# Reading a predicted Fv interface on a TfoX N-terminal domain-containing protein

The target is a TfoX N-terminal domain-containing protein from Actinomycetes, and the sequence may be only one domain of it. The binder is an antibody Fv. Residues are numbered sequentially along each chain, so don't expect Kabat positions.

Target: MTAPDSDARALLASRIRALLTTQPNVRERTMFGGVSFMVDERMAVAAGRDGDLLVRTNPDDYQAHLERGAVQAEMGNNRPMGRGWLKVPAAALASESELGFWLEIGLQSGSLRD

Starting Fv, VH and VL: VH: EVKLEESGGGLVQPGGSMKLSCAASGFPFDAVAIDWVRQSPEKGLEWVAEIEPPDVSGAIHYAESVKGRFTVSRDDSKSSVYLQMNSLRAEDTGIYYCSGVLSKYWGQGTLVTVSA VL: QVVLTQSPGIMSASPGEKVTITCSASSSVGRIYWFQQKPGTSPKLWIYSTSNLVSGVPARFRGSGSGTSYSLTISRMEAEDAATYYCQQLSSYPKTFGGGTKLEIK

Here is the predicted structure of the unmutated complex.
């Protein structure tokens, strides 16, 4: 659980960092259980322990994103985070263009409030 | 201060071979996919190939028009991507670009002319 | 493979006119990327993921669309906007570009 999960999180974080090198107002923070990428001090996306991506989303788009392959984001043991948040499984992030799509969703939604 | 620079273009006869290079700097090269894209007056912009970093997936994709003739590779220790082009045809003539970081950055291009 | 058809192929506009360039996909793509290219230069990413302006792109540009129908709009044409515009889809392999729209200033 430790080394492989830590490697997957670190790899995803490095991919996010690389793709966001020129985005203004994005800051990286190490936060509870992951590496978070902040827009104007609000979390837009985070690299999770298993290489899953946590993504802030406009609640109006939540259902459409589930249909695209995101899943409900959870905290702790099955505690939903609400319709402003999605988890994208690591398997859905293998291609750079798919990772880029979800990053763009999170960046566009980073100024929104839950 | 992201930079991509293509090199290796020139004049080649049909059926010949040529190897293009793309040198990159200013971003974490080992975390970024690199694409080859070419441009001609007849076809405009045409995607040619993509190579993912090996630690991500190592996936390689080609346009159907070049599959079997072109090979893309990367050397992350030199921050470079290569395009080996074999069995060249007149329709392969064009300016060849590399691009990266979700198509944000492009090199200046290198001209490949395939002519008898 | 997804074919992107841009319309018109070439057009002219006077300063201050509204310009609309379209990009139609042969199947649903979910999102489109737009590039601007001026003679002698490389393409520049201009609008990403359908509607988001790259930093530094003037606010008079707008991207919109969904499914198979997408557009780039300039609310008020400026001389500096004269260029060739390309759309691209990244949703499926092979990645494909539209044929381009050459926009000229009158």
């Amino acid at each position: 659980m430790t080394a492989p999960d830590s490697d997957a999180r670190a790899l995803l974080a490095s991919r996010i960092r690389a793709l966001l090198t020129t985005q203004p107002n994005v800051r990286e923070r190490t936060m509870f259980g992951g590496v978070s990428f902040m827009v104007d001090e609000r979390m837009a996306v985070a690299a999770g322990r298993d290489g899953d991506l946590l993504v802030r989303t406009n609640p109006d788009d939540y259902q459409a994103h589930l249909e695209r392959g995101a899943v409900q984001a959870e905290m702790g043991n099955n505690r939903p985070m609400g319709r402003g948040w999605l988890k994208v499984p690591a398997a859905a992030l293998a291609s750079e263009s798919e990772l880029g799509f979800w990053l763009e969703i999170g960046l566009q939604s980073g100024s929104l409030r839950d | 201060e992201v930079k991509l620079e293509e090199s290796g273009g020139g004049l080649v006869q049909p059926g010949g071979s040529m190897k293009l290079s793309c040198a990159a700097s200013g971003f974490p090269f080992d975390a970024v996919a690199i694409d080859w894209v070419r441009q001609s007056p007849e076809k405009g912009l045409e995607w040619v190939a993509e190579i993912e970093p090996p630690d991500v997936s190592g996936a390689i994709h080609y346009a159907e028009s070049v599959k079997g003739r072109f090979t893309v590779s990367r050397d992350d220790s030199k921050s470079s991507v290569y395009l080996q082009m074999n069995s060249l045809r007149a329709e392969d003539t064009g300016i060849y670009y590399c691009s990266g970081v979700l198509s944000k950055y492009w090199g200046q291009g290198t001209l490949v002319t395939v002519s008898a | 493979q997804v074919v992107l058809t841009q319309s018109p192929g070439i057009m002219s506009a006077s300063p201050g006119e509204k310009v609309t360039i379209t990009c139609s996909a042969s199947s649903s793509v979910g999102r489109i990327y737009w590039f601007q290219q001026k003679p002698g230069t490389s393409p520049k990413l201009w609008i990403y993921s359908t509607s988001n302006l790259v930093s530094g792109v003037p606010a008079r540009f707008r991207g919109s669309g969904s499914g198979t129908s997408y557009s780039l709009t300039i609310s008020r044409m400026e001389a500096e906007d004269a260029a060739t515009y390309y759309c691209q889809q990244l949703s499926s392999y092979p990645k494909t570009f539209g044929g381009g729209t050459k926009l000229e200033i009158k």

Everything here, structures and changes in binding alike, was computed, and none of it has been measured.

## The site on the target

In the starting model, VH covered a helical stretch of the target with R15, A18 and L19, plus T22 in the loop after it. It also reached E96 and G100. VL sat over S97, F101, E104 and Q108, with R68 nearby. The surface is therefore mixed: greasy around A18, L19 and F101, basic at R15 and R68, acidic at E96 and E104. Each variant below is compared with the reference, meaning the best design up to that point.

## The VH loops over E96 and the R15 to L19 stretch

Here's my read on VH A33K: probably a large loss in affinity. A33, in CDR-H1, packed on target E96 and hydrogen-bonded to it through its own backbone. With lysine there, the model no longer settled on a reliable way of docking. Lysine's charge should suit a glutamate, so I suspect its size, in a spot filled by a very small side chain. The starting design stayed the reference.

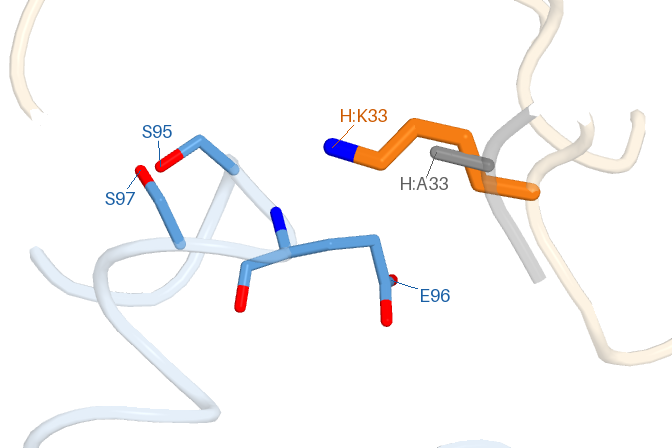
Close-up of VH A33K with target S95, E96 and S97; the old side chain is gray, the new one orange and the target residues blue. Throughout, dashed lines are the polar contacts of just the one model drawn; the text counts only contacts that most of the models share.

The binder bearing VH V32H, S57W and V101R was predicted to stick to the target far worse than the reference, which was kept. V32 had only light contact with A18 and E96, and S57 only light contact with A94, while V101 in CDR-H3 packed on L19. No dependable pose came back. Arginine is a poor match for greasy L19, which may have contributed, but the three mutations can't be separated.

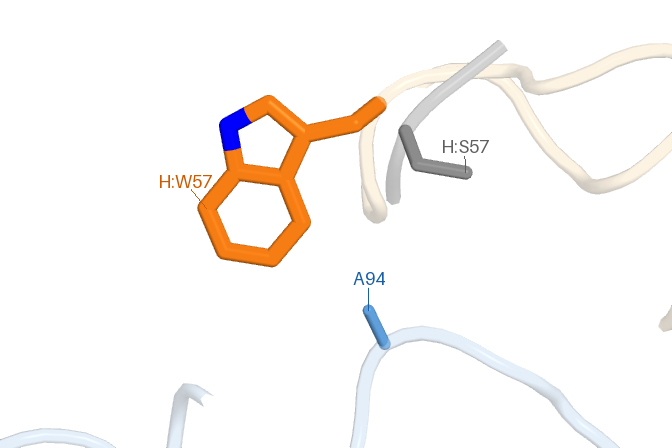
Close-up of VH S57W, laid onto the earlier design's pose, with target A94.

Scoring of VH E52K, V56A and V101P against the target placed the variant far below the reference, so this prediction changed nothing. E52 had used its side chain to hydrogen-bond to the backbone of E96, V56 had packed on R15, and V101 on L19. The docking again became unreliable. Proline restricts a loop's backbone, which could have disturbed CDR-H3, though any of the three may be to blame.

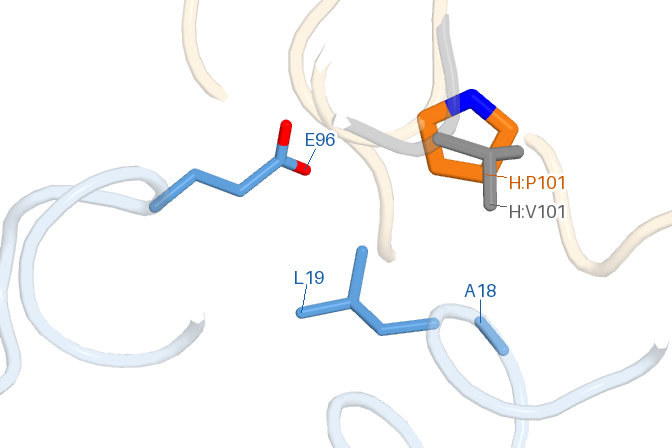
Close-up of VH V101P, laid onto the earlier design's pose, with target A18, L19 and E96.

Here's my read on VH D30S with A31K: probably a loss in affinity, and a big one. D30 had no steady contact with the target, while A31 packed on R15. The variant gave no trustworthy pose. Placing a lysine near R15 brings two positive charges together, a possible cost, but the pair doesn't show which mutation mattered. The reference stood.

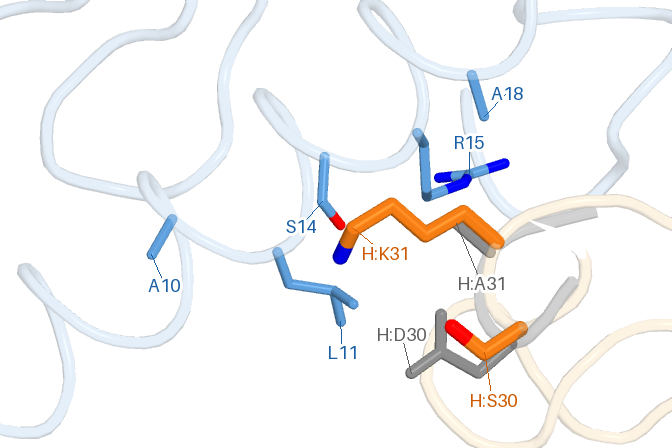
Close-up of VH A31K and D30S, laid onto the earlier design's pose, with target A10, L11, S14, R15 and A18.

The binder bearing VH A31K and VL G30D was predicted to stick better than the reference, and it became the new one. K31 now packed on L11 and S14 instead of R15. On the light chain, G30 had touched nothing steadily, whereas D30 formed a salt bridge with R68 and packed on F101. VL R31 also gained a salt bridge with E104. Opposite charges pairing up is a sensible explanation, but neither mutation was tried alone. The result does show that A31K isn't ruinous in every setting.

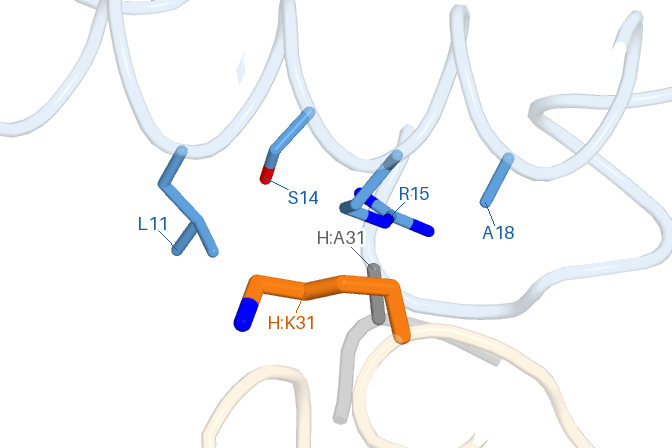
Close-up of VH A31K with target L11, S14, R15 and A18.

## CDR-H3 against L19, E96 and G100

Scoring of VH L102I and Y105Q with VL Y33R placed this variant far below the reference in predicted binding, and it was dropped. L102 had packed on L19, E96 and G100. Y105 had packed on and hydrogen-bonded to T22, and VL Y33 had done the same with E104. The model found no convincing pose. Glutamine lacks tyrosine's ring, a plausible weakness at T22, but three mutations at once leave the cause open.

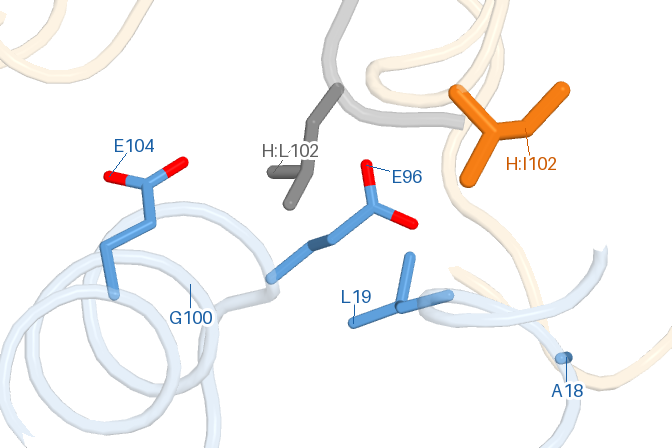
Close-up of VH L102I, laid onto the earlier design's pose, with target A18, L19, E96, G100 and E104.

Here's my read on VH L102I alone: probably a large loss in affinity, so the reference stayed put. I102 still packed on L19 and E96 but lost G100. E52 stopped packing on E96, and VL Y33 stopped packing on E104, while VL N52 gained a hydrogen bond to Q108. Isoleucine is as greasy as leucine but branches differently, so shape is the likely issue. This mutation alone could account for the previous failure.

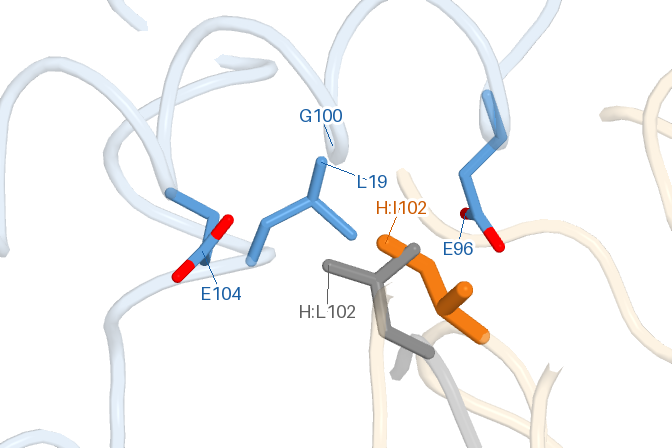
Close-up of VH L102I with target L19, E96, G100 and E104.

The binder bearing VH L102F and VL Y48V was predicted to stick worse than the reference, which remained in place. F102 packed on S97 and G100 but gave up L19 and E96. V48 still packed on E104, yet VL R31 lost its salt bridge with E104, and VL D30 left F101 and ended up near E98, another acid. Phenylalanine's extra bulk may have shifted the fit, though Y48V could have played a part.

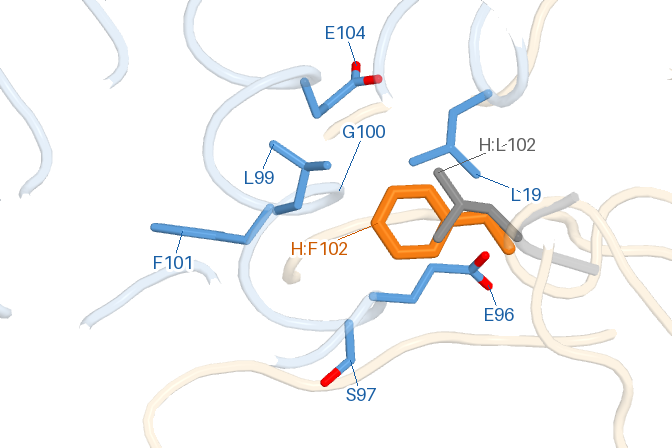
Close-up of VH L102F with target L19, E96, S97, L99, G100, F101 and E104.

## CDR-H2 beside R15, and the outer VH positions

Scoring of VH P53I against the target placed it above the reference, a predicted gain that was carried forward. P53 had made no steady contact; I53 packed on R15. Around it, D55 now packed on L11, V56 on A94 and K104 on T22, while Y105 lost its hydrogen bond to T22. The larger greasy side chain probably helped by covering more of the target.

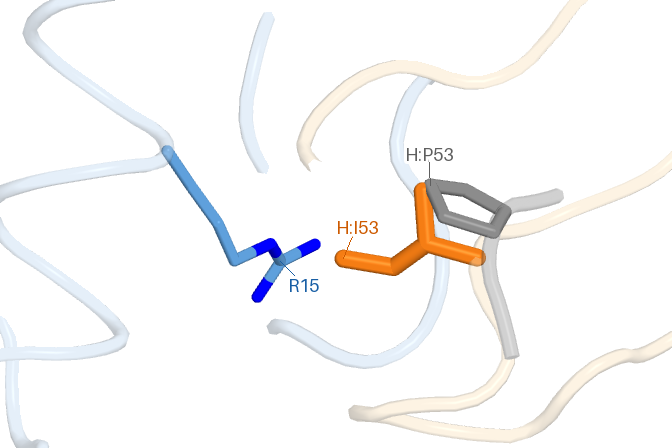
Close-up of VH P53I with target R15.

Here's my read on VH P28A, I34M and K104A: probably a gain in affinity, and this triple variant became the reference. The contacts don't explain it. A28 touched A18 less than P28 had, A104 touched T22 less than K104 had, and position 34 had no steady contact before or after. E52 even sat close to E96, acid beside acid. The credit can't be assigned to any one of the three.

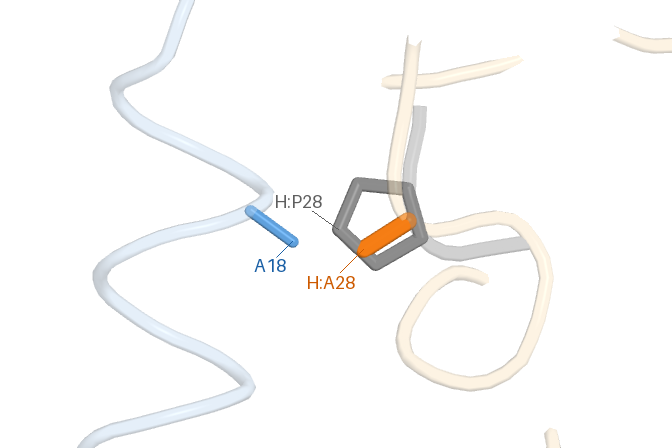
Close-up of VH P28A with target A18.

## The CDR-H3 tip at T22, and VH position 55

The binder bearing VH L102F and Y105F was predicted to stick about as well as the reference, which was kept. F102 held L19, E96 and G100, and F105 packed on T21 as well as T22. The light chain traded contacts: R31 and Y33 lost their links to E104, while N52 gained a hydrogen bond there. Keeping an aromatic ring at 105 probably preserved the packing on T22.

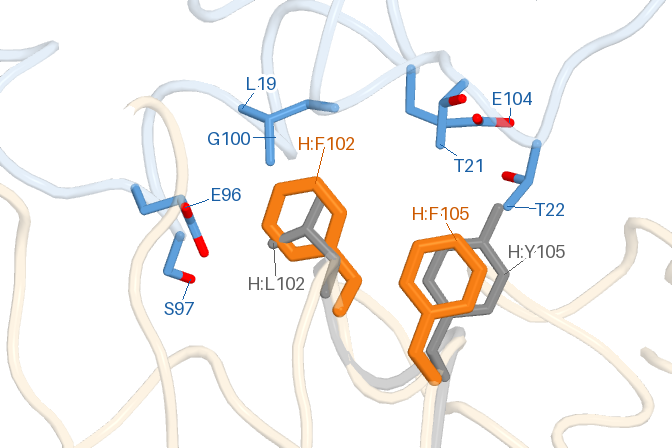
Close-up of VH L102F and Y105F with target L19, T21, T22, E96, S97, G100 and E104.

Scoring of VH Y105S against the target placed it far below the reference, a large predicted loss, so it was set aside. Y105 had packed on T22; with serine, no believable pose emerged. Serine is small and has no ring, so the lost aromatic surface is the likeliest reason.

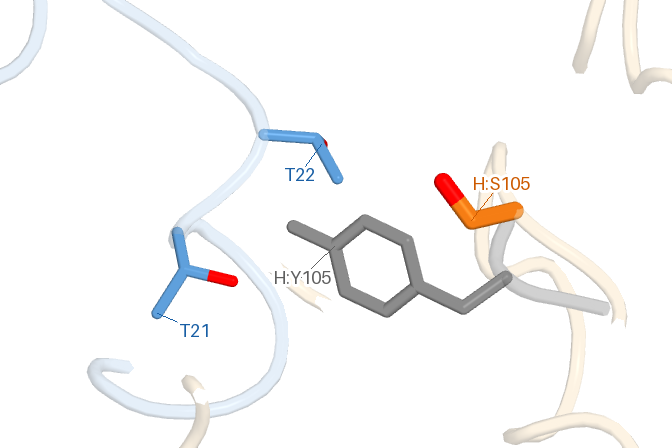
Close-up of VH Y105S, laid onto the earlier design's pose, with target T21 and T22.

Here's my read on VH D55A: probably no real difference, and the reference was unchanged. Both D55 and A55 packed on L11, which suggests that the acid's charge contributed little there.

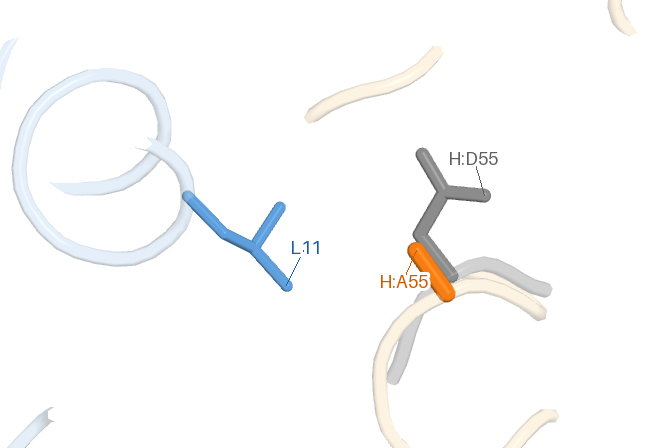
Close-up of VH D55A with target L11.

The binder bearing VH L102Y was predicted to stick far worse than the reference, which held its place. Leucine had packed on L19, E96 and G100, while tyrosine gave no pose worth trusting. Tyrosine is close to phenylalanine in size but carries a polar hydroxyl, which may be unwelcome in this largely greasy contact.

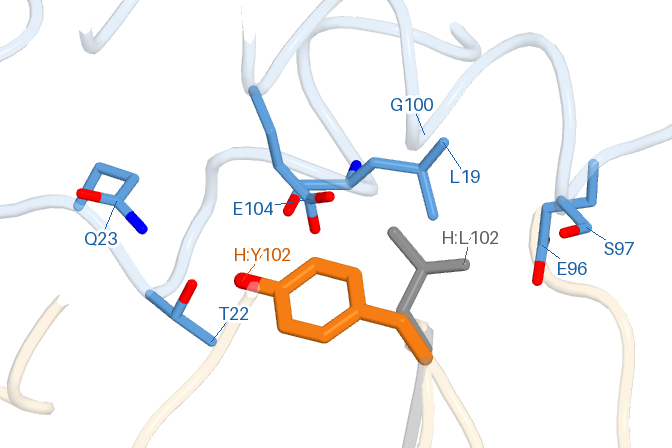
Close-up of VH L102Y, laid onto the earlier design's pose, with target L19, T22, Q23, E96, S97, G100 and E104.

Scoring of VH D55Y against the target placed it level with the reference, by prediction, and it was not carried forward. Y55 gave up L11, packed on P4 instead and used its side chain to hydrogen-bond to the backbone of T2. The new contacts seem to have roughly paid for the old one.

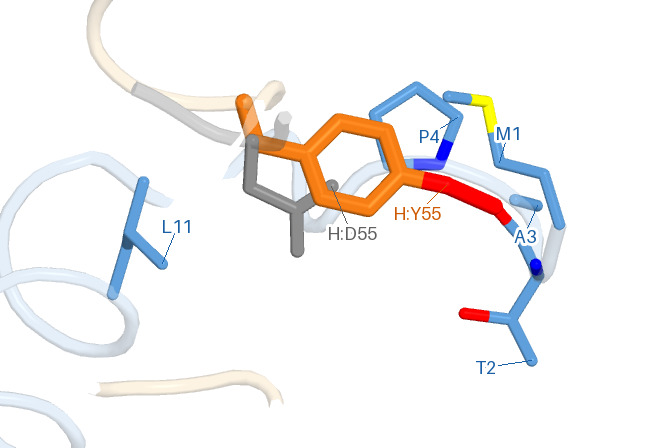
Close-up of VH D55Y with target M1, T2, A3, P4 and L11.

## The light chain over E104 and Q108

Here's my read on VL S49D, N52D and L90F: probably a large loss in affinity, leaving the reference as it was. S49 had hydrogen-bonded to E104 and Q108, N52 had lightly touched Q108, and L90 had packed on S97 and hydrogen-bonded to it through its backbone. The triple variant had no reliable pose. Two new acids near E104 would be expected to repel it, though L90F may share the blame.

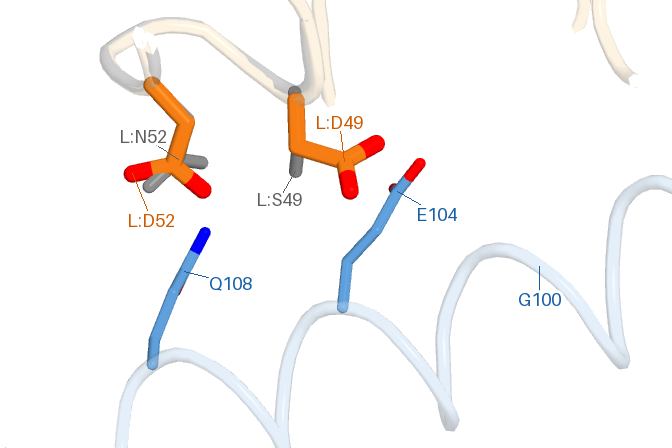
Close-up of VL S49D and N52D, laid onto the earlier design's pose, with target G100, E104 and Q108.

The overall best was therefore the P28A, I34M and K104A variant, which also carried VH A31K, VH P53I and VL G30D. It was predicted to bind far better than the starting Fv.

Final Fv, VH and VL: VH: EVKLEESGGGLVQPGGSMKLSCAASGFAFDKVAMDWVRQSPEKGLEWVAEIEIPDVSGAIHYAESVKGRFTVSRDDSKSSVYLQMNSLRAEDTGIYYCSGVLSAYWGQGTLVTVSA VL: QVVLTQSPGIMSASPGEKVTITCSASSSVDRIYWFQQKPGTSPKLWIYSTSNLVSGVPARFRGSGSGTSYSLTISRMEAEDAATYYCQQLSSYPKTFGGGTKLEIK

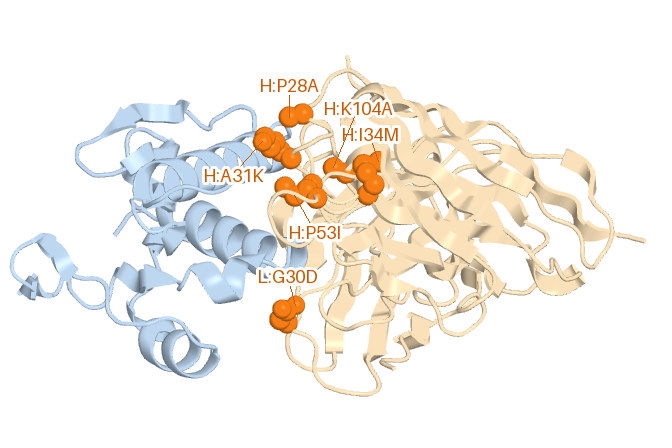
The whole final complex, with the target pale blue, the binder pale orange and the side chains that differ from the start as orange spheres.

## What this target wants from a binder

The predictions favor a greasy, closely shaped CDR-H3 on L19, E96 and G100. Leucine is the safest choice at VH 102: isoleucine and tyrosine each lost heavily, while phenylalanine gave mixed results in company. VH 105 wants an aromatic ring on T22; phenylalanine passed alongside L102F, but serine failed alone. Valine at VH 101 suits L19, and the failures of arginine and proline there came only in groups.

Near E96, the predictions favor a small residue at VH 33 and, less certainly, keeping E52. Isoleucine at VH 53 is a good cover for R15. VH 55 looks tolerant, since aspartate, alanine and tyrosine came out about equal.

On the light chain, the predictions favor charges that complement the target: an acid at VL 30 facing R68 and a base at VL 31 near E104. The acid's benefit was seen only together with VH A31K. Around VL 49 and 52, small or neutral polar side chains look safer than acids, with the caveat that those acids were tested only together and alongside L90F.